The target is a Methanosarcina protein containing an archaeal/bacterial peptidase C-terminal domain, and the sequence here may be just one domain of it. The binding site combines beta strands with neighboring loops.

Target sequence: MTVYDSVSQGETNLHGKYVGSGLTLLAVDLNWGDSTDSLRLKIYTPSGSVLGSYYDNADGAIDGRILLNIQNSNGIEPGTWKYEVYGYRVTGTEDYTI

Starting nanobody: QVQLVESGGGLVQAGGSLRLSCAASESISSFGSMGWFRQAPGPEREFVATIARPYIITYYRNSVKGRFTISRDNAKNTVYLQMNNMKPEDTAVYYCAAGRKNSLGGLGFYDYWGQGTQVTVSS

The predicted pose of the binder on its target:
Amino acid sequence: MTVYDSVSQGETNLHGKYVGSGLTLLAVDLNWGDSTDSLRLKIYTPSGSVLGSYYDNADGAIDGRILLNIQNSNGIEPGTWKYEVYGYRVTGTEDYTI
Amino acid sequence: QVQLVESGGGLVQAGGSLRLSCAASESISSFGSMGWFRQAPGPEREFVATIARPYIITYYRNSVKGRFTISRDNAKNTVYLQMNNMKPEDTAVYYCAAGRKNSLGGLGFYDYWGQGTQVTVSS
């Protein structure tokens, strides 16, 4: 389910995503569509471990979207995953979907 | 000392396919992330794709999504970039990179780099 929200400079929003047993692919699609603002995505597993931190891109070509595929043929940890959206460089308020 | 060696570059017609290989001198399971960058004429290498641990975490530059696929073969100590439906704008020197961290960030997250392999897409 797509969630609509917004974030300002230096602000952090947290979103939960329930993952059922048996899922082998979890797609995370953070999209703000605005190449002039930068957001950071941080992903926590249900057990509380940090999976990683992700920026729009590493090459200076900011396109306003972070799309990740998380795969495990033995299954993705079931439970509530958490997505932390941080306003890394934002003028005013930035709308996004996740 | 870690060495990364790219291969598989060359000339391809627009719409064609190439597969790049990156062979590592040590077990690739010791890296948190590996990826491909490219540099066309200009000052900056640009991100293309990454594959990271734990799980299999893949992330692609938006302009290559659906056309390029990154994968790895731990038994062969090799990471691949399958490039389909290639376009003239894909022309660049492609570099393999590896880092101990499992996060995607700027170029500084990658400690080890290959020598590069030229890919040319003609129209």
């Amino acid at each position: 389910m797509t969630v609509y929200d917004s974030v300002s400079q230096g602000e952090t929003n947290l979103h939960g995503k329930y993952v059922g047993s048996g899922l082998t692919l979890l797609a995370v699609d953070l999209n703000w569509g605005d190449s002039t603002d930068s957001l950071r995505l941080k992903i926590y597993t249900p057990s509380g471990s940090v999976l990683g931190s992700y920026y729009d891109n590493a090459d200076g070509a900011i396109d306003g979207r972070i799309l990740l595929n998380i795969q495990n043929s033995n299954g993705i940890e079931p439970g509530t995953w958490k997505y932390e959206v941080y306003g890394y460089r934002v003028t005013g308020t930035e709308d996004y979907t996740i | 000392q870690v060495q990364l060696v790219e291969s598989g570059g060359g000339l391809v017609q627009a719409g064609g396919s190439l597969r790049l290989s990156c062979a590592a001198s040590e077990s690739i399971s010791s890296f948190g992330s590996m990826g491909w960058f490219r540099q066309a004429p200009g000052p900056e290498r640009e991100f293309v794709a990454t594959i990271a641990r734990p799980y299999i975490i893949t992330y692609y530059r938006n302009s290559v999504k659906g056309r390029f696929t990154i994968s790895r073969d731990n038994a062969k100590n090799t990471v691949y970039l399958q490039m389909n439906n290639m376009k003239p704008e894909d022309t660049a020197v492609y570099y393999c990179a590896a880092g101990r961290k499992n996060s995607l960030g700027g170029l500084g997250f990658y400690d080890y780099w290959g020598q590069g392999t030229q890919v040319t897409v003609s129209s």

Numbering is sequential along each chain and follows no antibody scheme. The site includes target strand residues 51–55, 65–71 and W81, with loop residues 56–59, N72 and 75–77. All structures and outcomes here are computed, and none is a measurement of binding.

Each mutant is made from and compared with the best design so far, called the template. Changes are always in the nanobody.

## Mutant 1

What does I57P+S103D+G105D+G106F do across CDR2 and CDR3?

Prediction: The calculation strongly disfavors it. In the template, binder I57 rests against target L51 and I70, and binder S103 hydrogen-bonds to the target S53 backbone. The mutant has no reliable docking position. Proline may disturb the backbone, but the four changes cannot be judged separately.

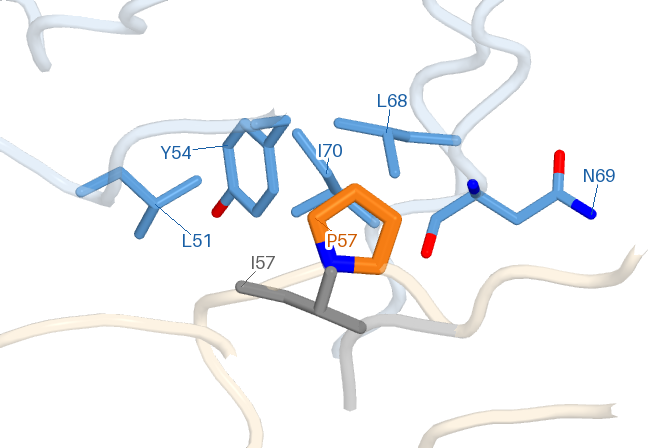
I57P laid onto the template's pose near target L51, L68 and I70, with the old side chain gray, the new one orange and target residues blue. These views use one predicted model apiece and draw its polar contacts as dashes; the text follows the consensus of the predictions, so the two can differ.

## Mutant 2

How does Y55K in CDR2 fare?

Prediction: Binding is expected to be much weaker. The binder's tyrosine lies among target L51, I70, N72, I76 and W81, a largely nonpolar group. Lysine replaces its ring with a flexible, charged chain, probably a poor match, and the complex cannot be modelled with confidence.

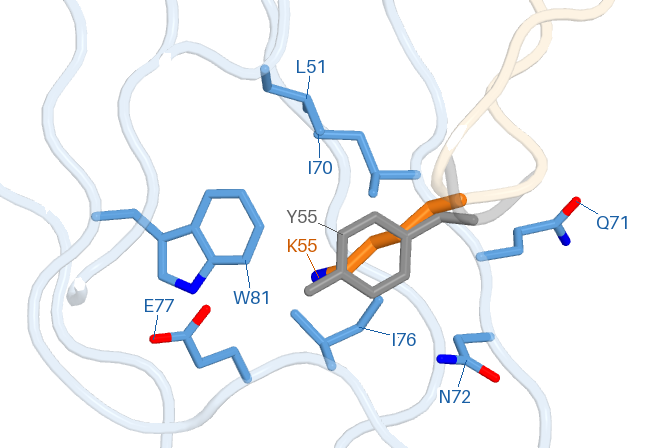
Y55K laid onto the template's pose, with target L51, I70, I76 and W81.

## Mutant 3

What follows from T58N in CDR2?

Prediction: It is disfavored by the calculation. Binder T58 makes a backbone-to-backbone hydrogen bond with target N69, and the mutant's placement is uncertain. Asparagine could make the same bond, so the cause may be indirect: beta-branched threonine better supports an extended backbone.

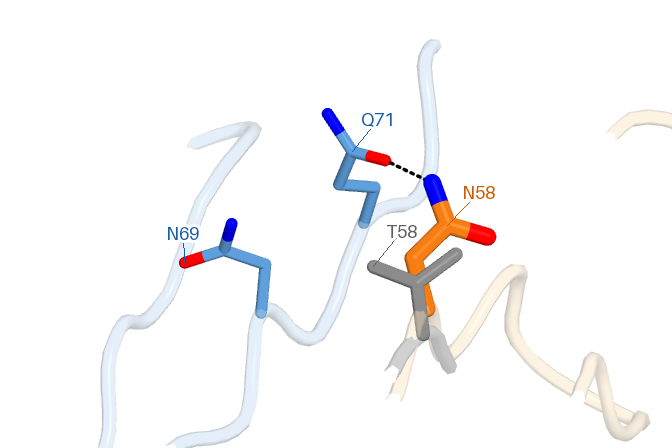
T58N with target N69 and Q71.

## Mutant 4

What is the effect of G105L in CDR3?

Prediction: The calculation rates it about level with the template, which stays. The glycine only grazes target Y55 and A58, whereas leucine leans against target Y54. There seems to be room for a nonpolar side chain, but the added contact brings no evident gain.

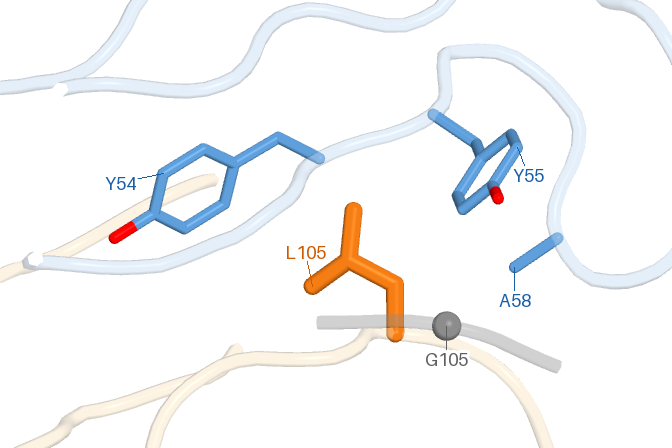
G105L with target Y54, Y55 and A58.

## Mutant 5

How does Y55T in CDR2 compare?

Prediction: This mutant is predicted to bind more weakly, and no dependable pose emerges. Threonine keeps a hydroxyl but is probably too short to span target L51, I70, I76 and W81. Together with the lysine result, this suggests that the patch needs a large, mostly nonpolar partner.

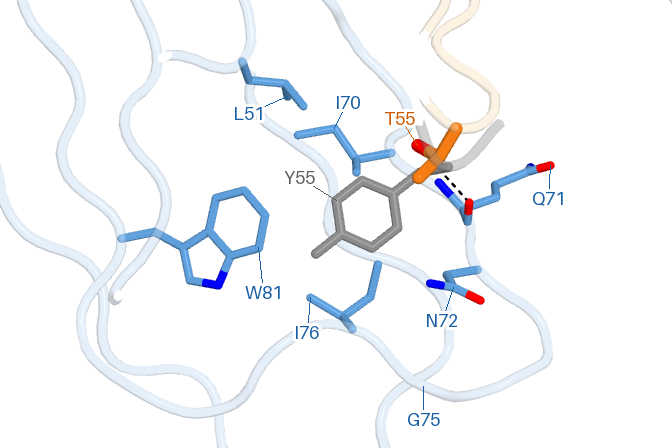
Y55T with target L51, I70, I76 and W81.

## Mutant 6

What happens with I57L in CDR2?

Prediction: The calculation disfavors it. The isoleucine's fit against target L51 and I70 gives way to an uncertain docking. Leucine is the same size and similarly hydrophobic, so the position of the side-chain branch likely matters, either for packing or for keeping the backbone extended.

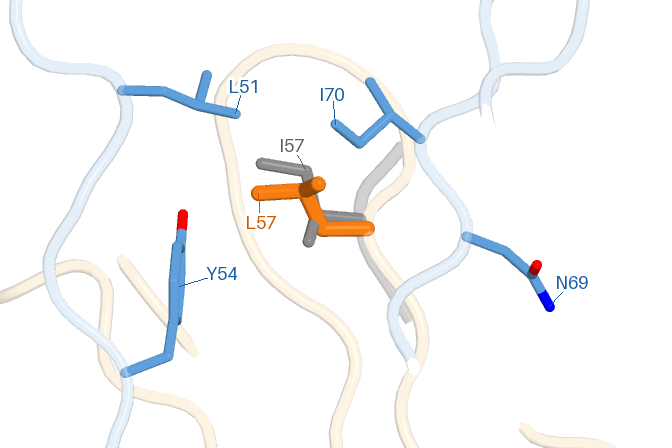
I57L with target L51, Y54 and I70.

## Mutant 7

What does Y59Q do in CDR2?

Prediction: It is favored by the calculation and becomes the template. Tyrosine lies against target I66, L67 and L68, while glutamine keeps only L68. Elsewhere, the binder G106 backbone gains a hydrogen bond to target N57. A slimmer side chain may let CDR3 settle differently, outweighing the lost packing.

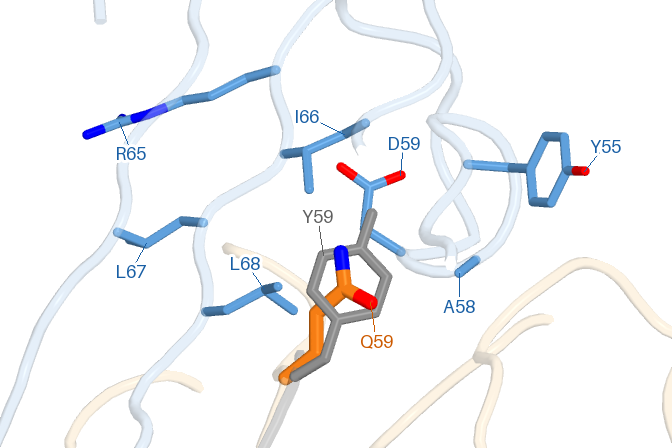
Y59Q with target I66, L67 and L68.

## Mutant 8

How does L104R in CDR3 fare?

Prediction: Weaker binding is expected. In the template, binder L104 pairs its backbone with target S53 and Y55 and rests its side chain on Y54. Arginine merely brushes S53. Binder G106 also loses its bond to target N57, and binder F109 leaves target Y55, suggesting that the long, charged side chain displaces the loop.

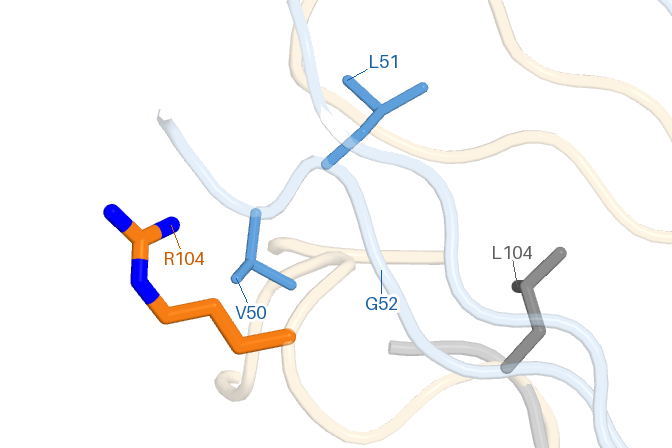
L104R near target V50, L51 and G52, with the old binder laid onto the new pose.

## Mutant 9

What comes of R53F+P54S+Y55K+G105I, in CDR2 and CDR3?

Prediction: The set is strongly disfavored by the calculation, with no convincing pose. It removes binder P54, which contacts target L51, and binder Y55, which covers the nonpolar patch and now hydrogen-bonds to the target E77 backbone. Y55K alone was costly and could suffice, though the other changes are not isolated.

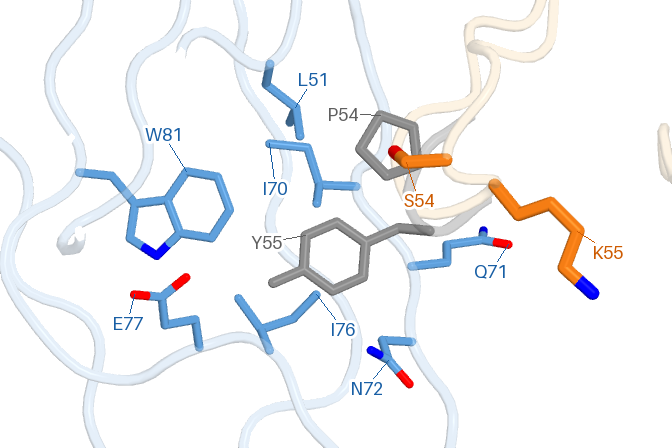
Y55K and P54S with target L51, I70, E77 and W81.

## Mutant 10

What is the effect of G106L in CDR3?

Prediction: It is predicted to bind far more weakly. Glycine's backbone bond to target N57 is replaced by leucine packing against N57 and I62. Binder N102 gains a bond to the target L51 backbone, but binder L104 loses its pairing with target S53 and Y55. The added bulk appears to pull CDR3 off that strand.

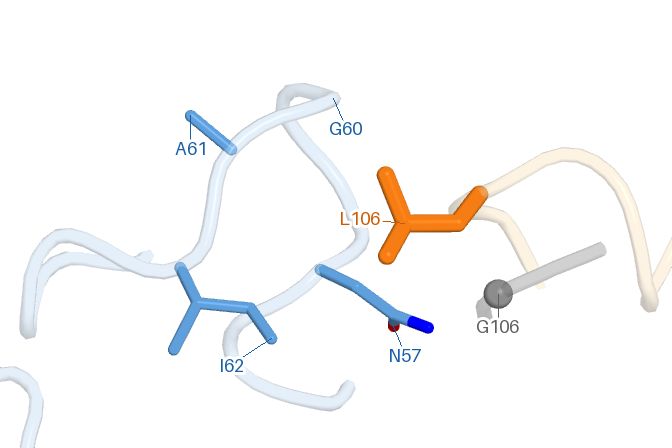
G106L with target N57, G60, A61 and I62.

## Mutant 11

And G106M at the same position?

Prediction: The calculation disfavors it, though less than leucine. Methionine gives up the bond to target N57 and lies on target Y55 and A58. Binder N102 again bonds to target L51, while framework F47 loses target A58 and D59. Both larger residues seem to make room for themselves at the expense of existing contacts.

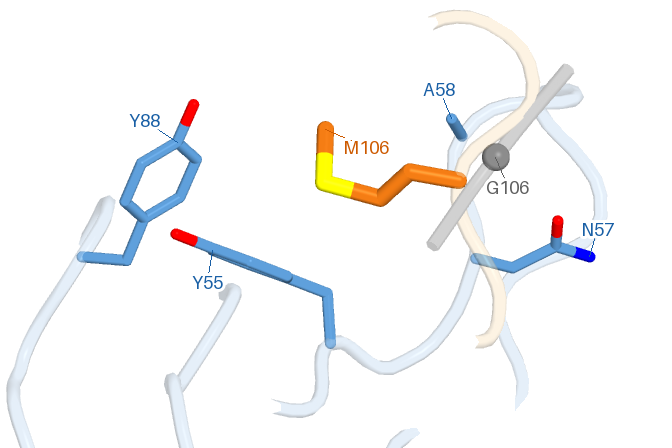
G106M with target Y55, N57 and A58.

## Mutant 12

How does Q59R+L104Q+L107R+G108E, in CDR2 and CDR3, compare?

Prediction: It is predicted to bind more tightly, and all four changes enter the template. Binder R59 hydrogen-bonds to the target Y55 backbone and contacts I66 as well as L68. Binder Q104 preserves the backbone pairing and the contact with target Y54. Binder R107 just reaches target D59, E108 makes no lasting contact, and F47 loses its packing against target D59. Arginine's reach at position 59 is a plausible contributor, but no single change can be credited.

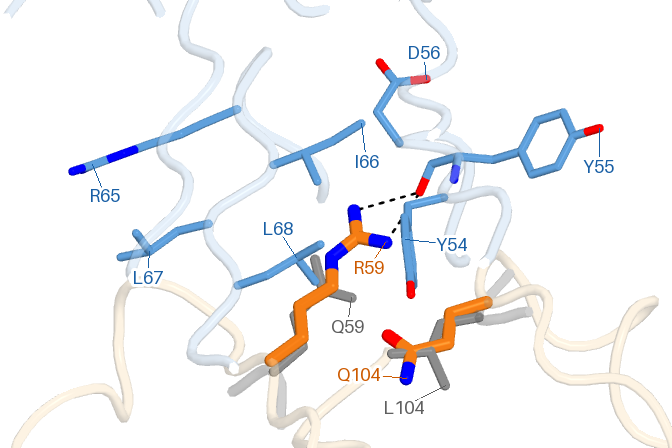
Q59R and L104Q with target Y54, Y55, I66 and L68.

## Mutant 13

What does S103E do in CDR3?

Prediction: The calculation favors it, and it is carried forward. Serine and glutamate alike only skim target S53. However, binder N102 gains a backbone-to-backbone bond with S53, while binder I57 loses contact with target L68. The benefit may come indirectly, through better alignment of CDR3 with the strand.

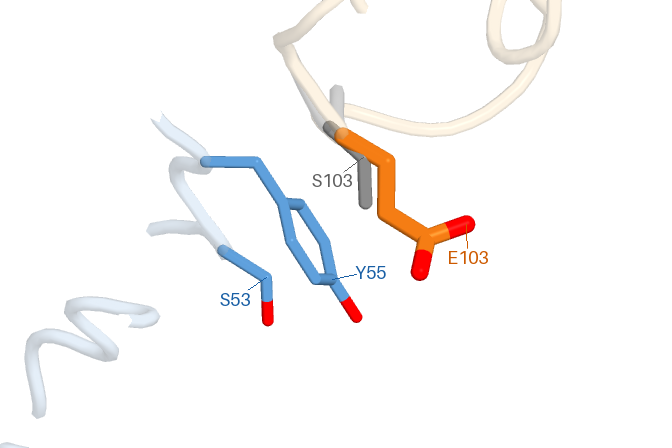
S103E with target S53 and Y55.

## Mutant 14

What follows from G105D in CDR3?

Prediction: Modelled binding is much weaker. Glycine sits lightly against target Y55, D56 and A58, and aspartate adds no firm contact. Binder N102 and Q104 lose their backbone bonds to target S53, and binder Y55 loses its bond to target E77. Repulsion from target D56 may contribute.

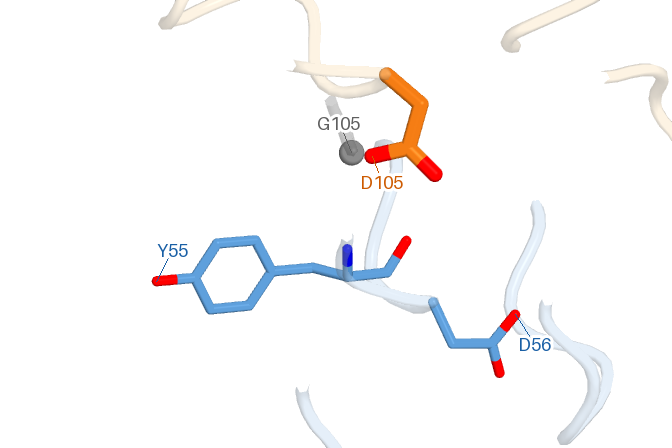
G105D with target Y55 and D56.

## Mutant 15

How does I56D+R59Y+E103H+F109E, in CDR2 and CDR3, fare?

Prediction: The calculation disfavors it by a wide margin and cannot place it reliably. The changes affect binder I56, backbone-paired with target Q71, and remove both R59's bond to target Y55 and F109's packing on that ring. They also replace the favored E103. Any of these could matter.

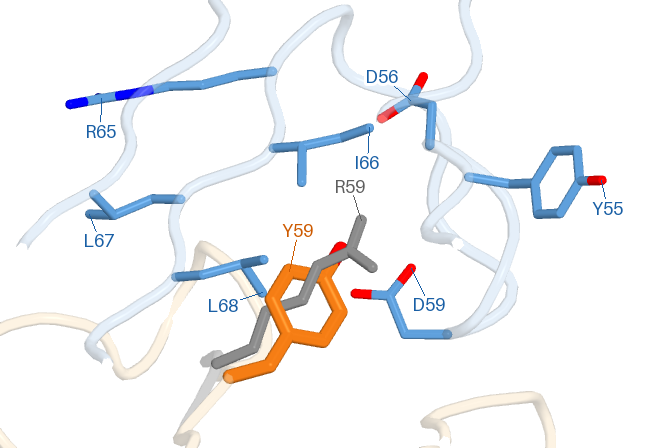
R59Y with target Y55, I66, L67 and L68.

## Mutant 16

What happens with G105R in CDR3?

Prediction: Much weaker binding is expected. Arginine lies against target Y55, which glycine only grazes, but binder F109 loses that ring and binder N102 loses its backbone bond to target S53. Charge of either sign therefore seems unwelcome here, whereas uncharged leucine was tolerated, albeit in an earlier template.

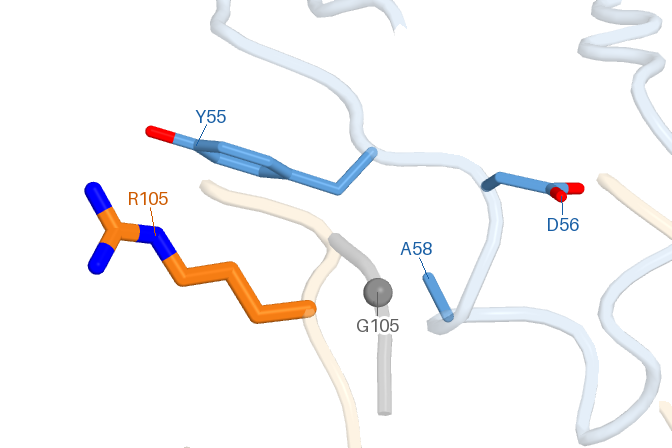
G105R with target Y55, D56 and A58.

## Mutant 17

What is the effect of F109P in CDR3?

Prediction: It is heavily disfavored by the calculation. Phenylalanine sits against target Y55, while proline makes no sustained contact. Binder N102's backbone bond to target S53 also disappears. Both the missing aromatic ring and proline's constraint on the loop may be responsible.

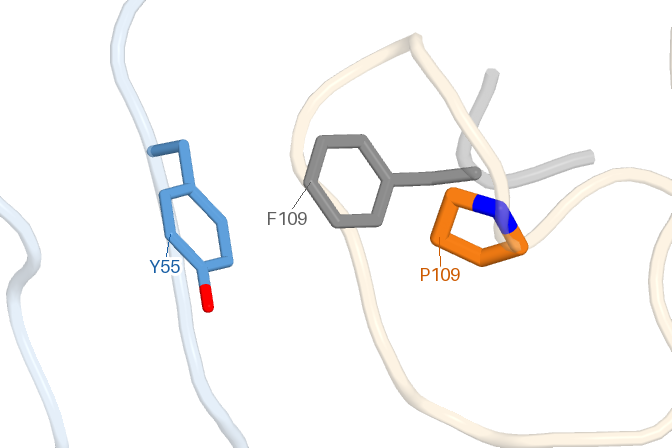
F109P with target Y55.

## Mutant 18

What comes of I57P+N102G+G106D+E108D, in CDR2 and CDR3?

Prediction: It is predicted to bind far more weakly, with no trustworthy pose. Binder I57's fit against target L51 and I70 is removed, as is the side chain of N102, a residue that lies along target L51 to Y54 and hydrogen-bonds there. Binder positions 106 and 108 have little or no contact in this template. The individual effects remain unresolved.

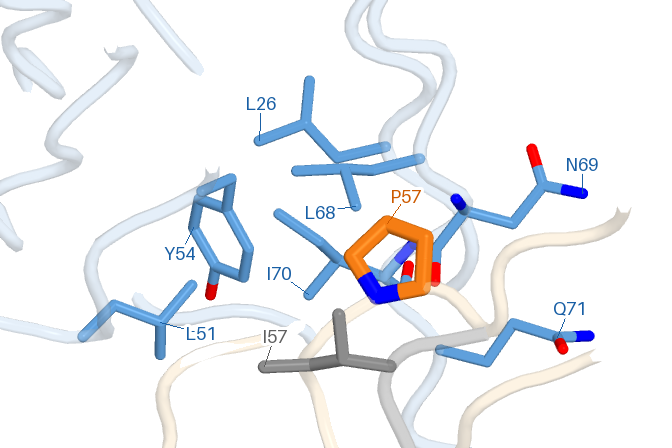
I57P laid onto the template's pose, with target L51, L68 and I70.

## What the target wants

The best design is mutant 13, which differs from the start by Y59R+S103E+L104Q+L107R+G108E. The calculation favors it by a large margin over the start, although its interface is predicted with only moderate confidence.

Final nanobody: QVQLVESGGGLVQAGGSLRLSCAASESISSFGSMGWFRQAPGPEREFVATIARPYIITRYRNSVKGRFTISRDNAKNTVYLQMNNMKPEDTAVYYCAAGRKNEQGGREFYDYWGQGTQVTVSS

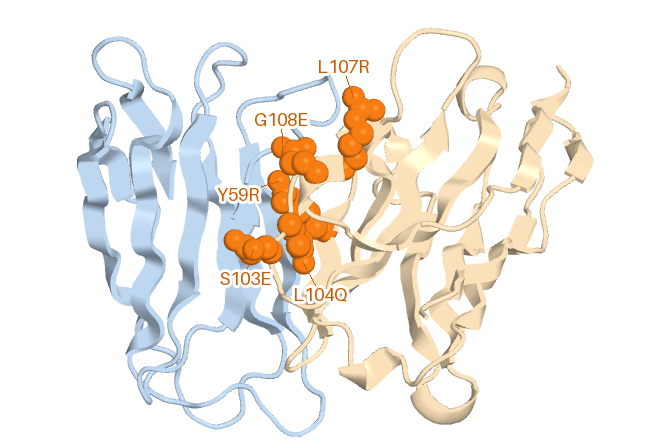
The final complex, with the target pale blue, the binder pale orange and side chains that differ from the start as orange spheres.

The predictions favor a binder that pairs its backbone with two target strands. In CDR2, I56 and T58 pair with target Q71 and N69, and beta-branched residues are preferred at 57 and 58. The large aromatic Y55 covers the nonpolar patch around target L51, I70, I76 and W81, flanked by binder P54 and I57. At binder position 59, glutamine is favored over tyrosine, and the best design has a long, hydrogen-bonding arginine, introduced with other changes.

In CDR3, N102 and Q104 follow the strand from target L51 to Y55. Leucine or glutamine at 104 preserves that pairing, and glutamate is favored over serine at 103. The models also favor glycine at 105 and 106, and the aromatic F109 against target Y55.

On these predictions, the binder should avoid a small or charged residue at 55, arginine at 104, charge at 105, bulk at 106 and proline at 109. New side-chain contacts appear to be worth little when they cost the backbone pairing.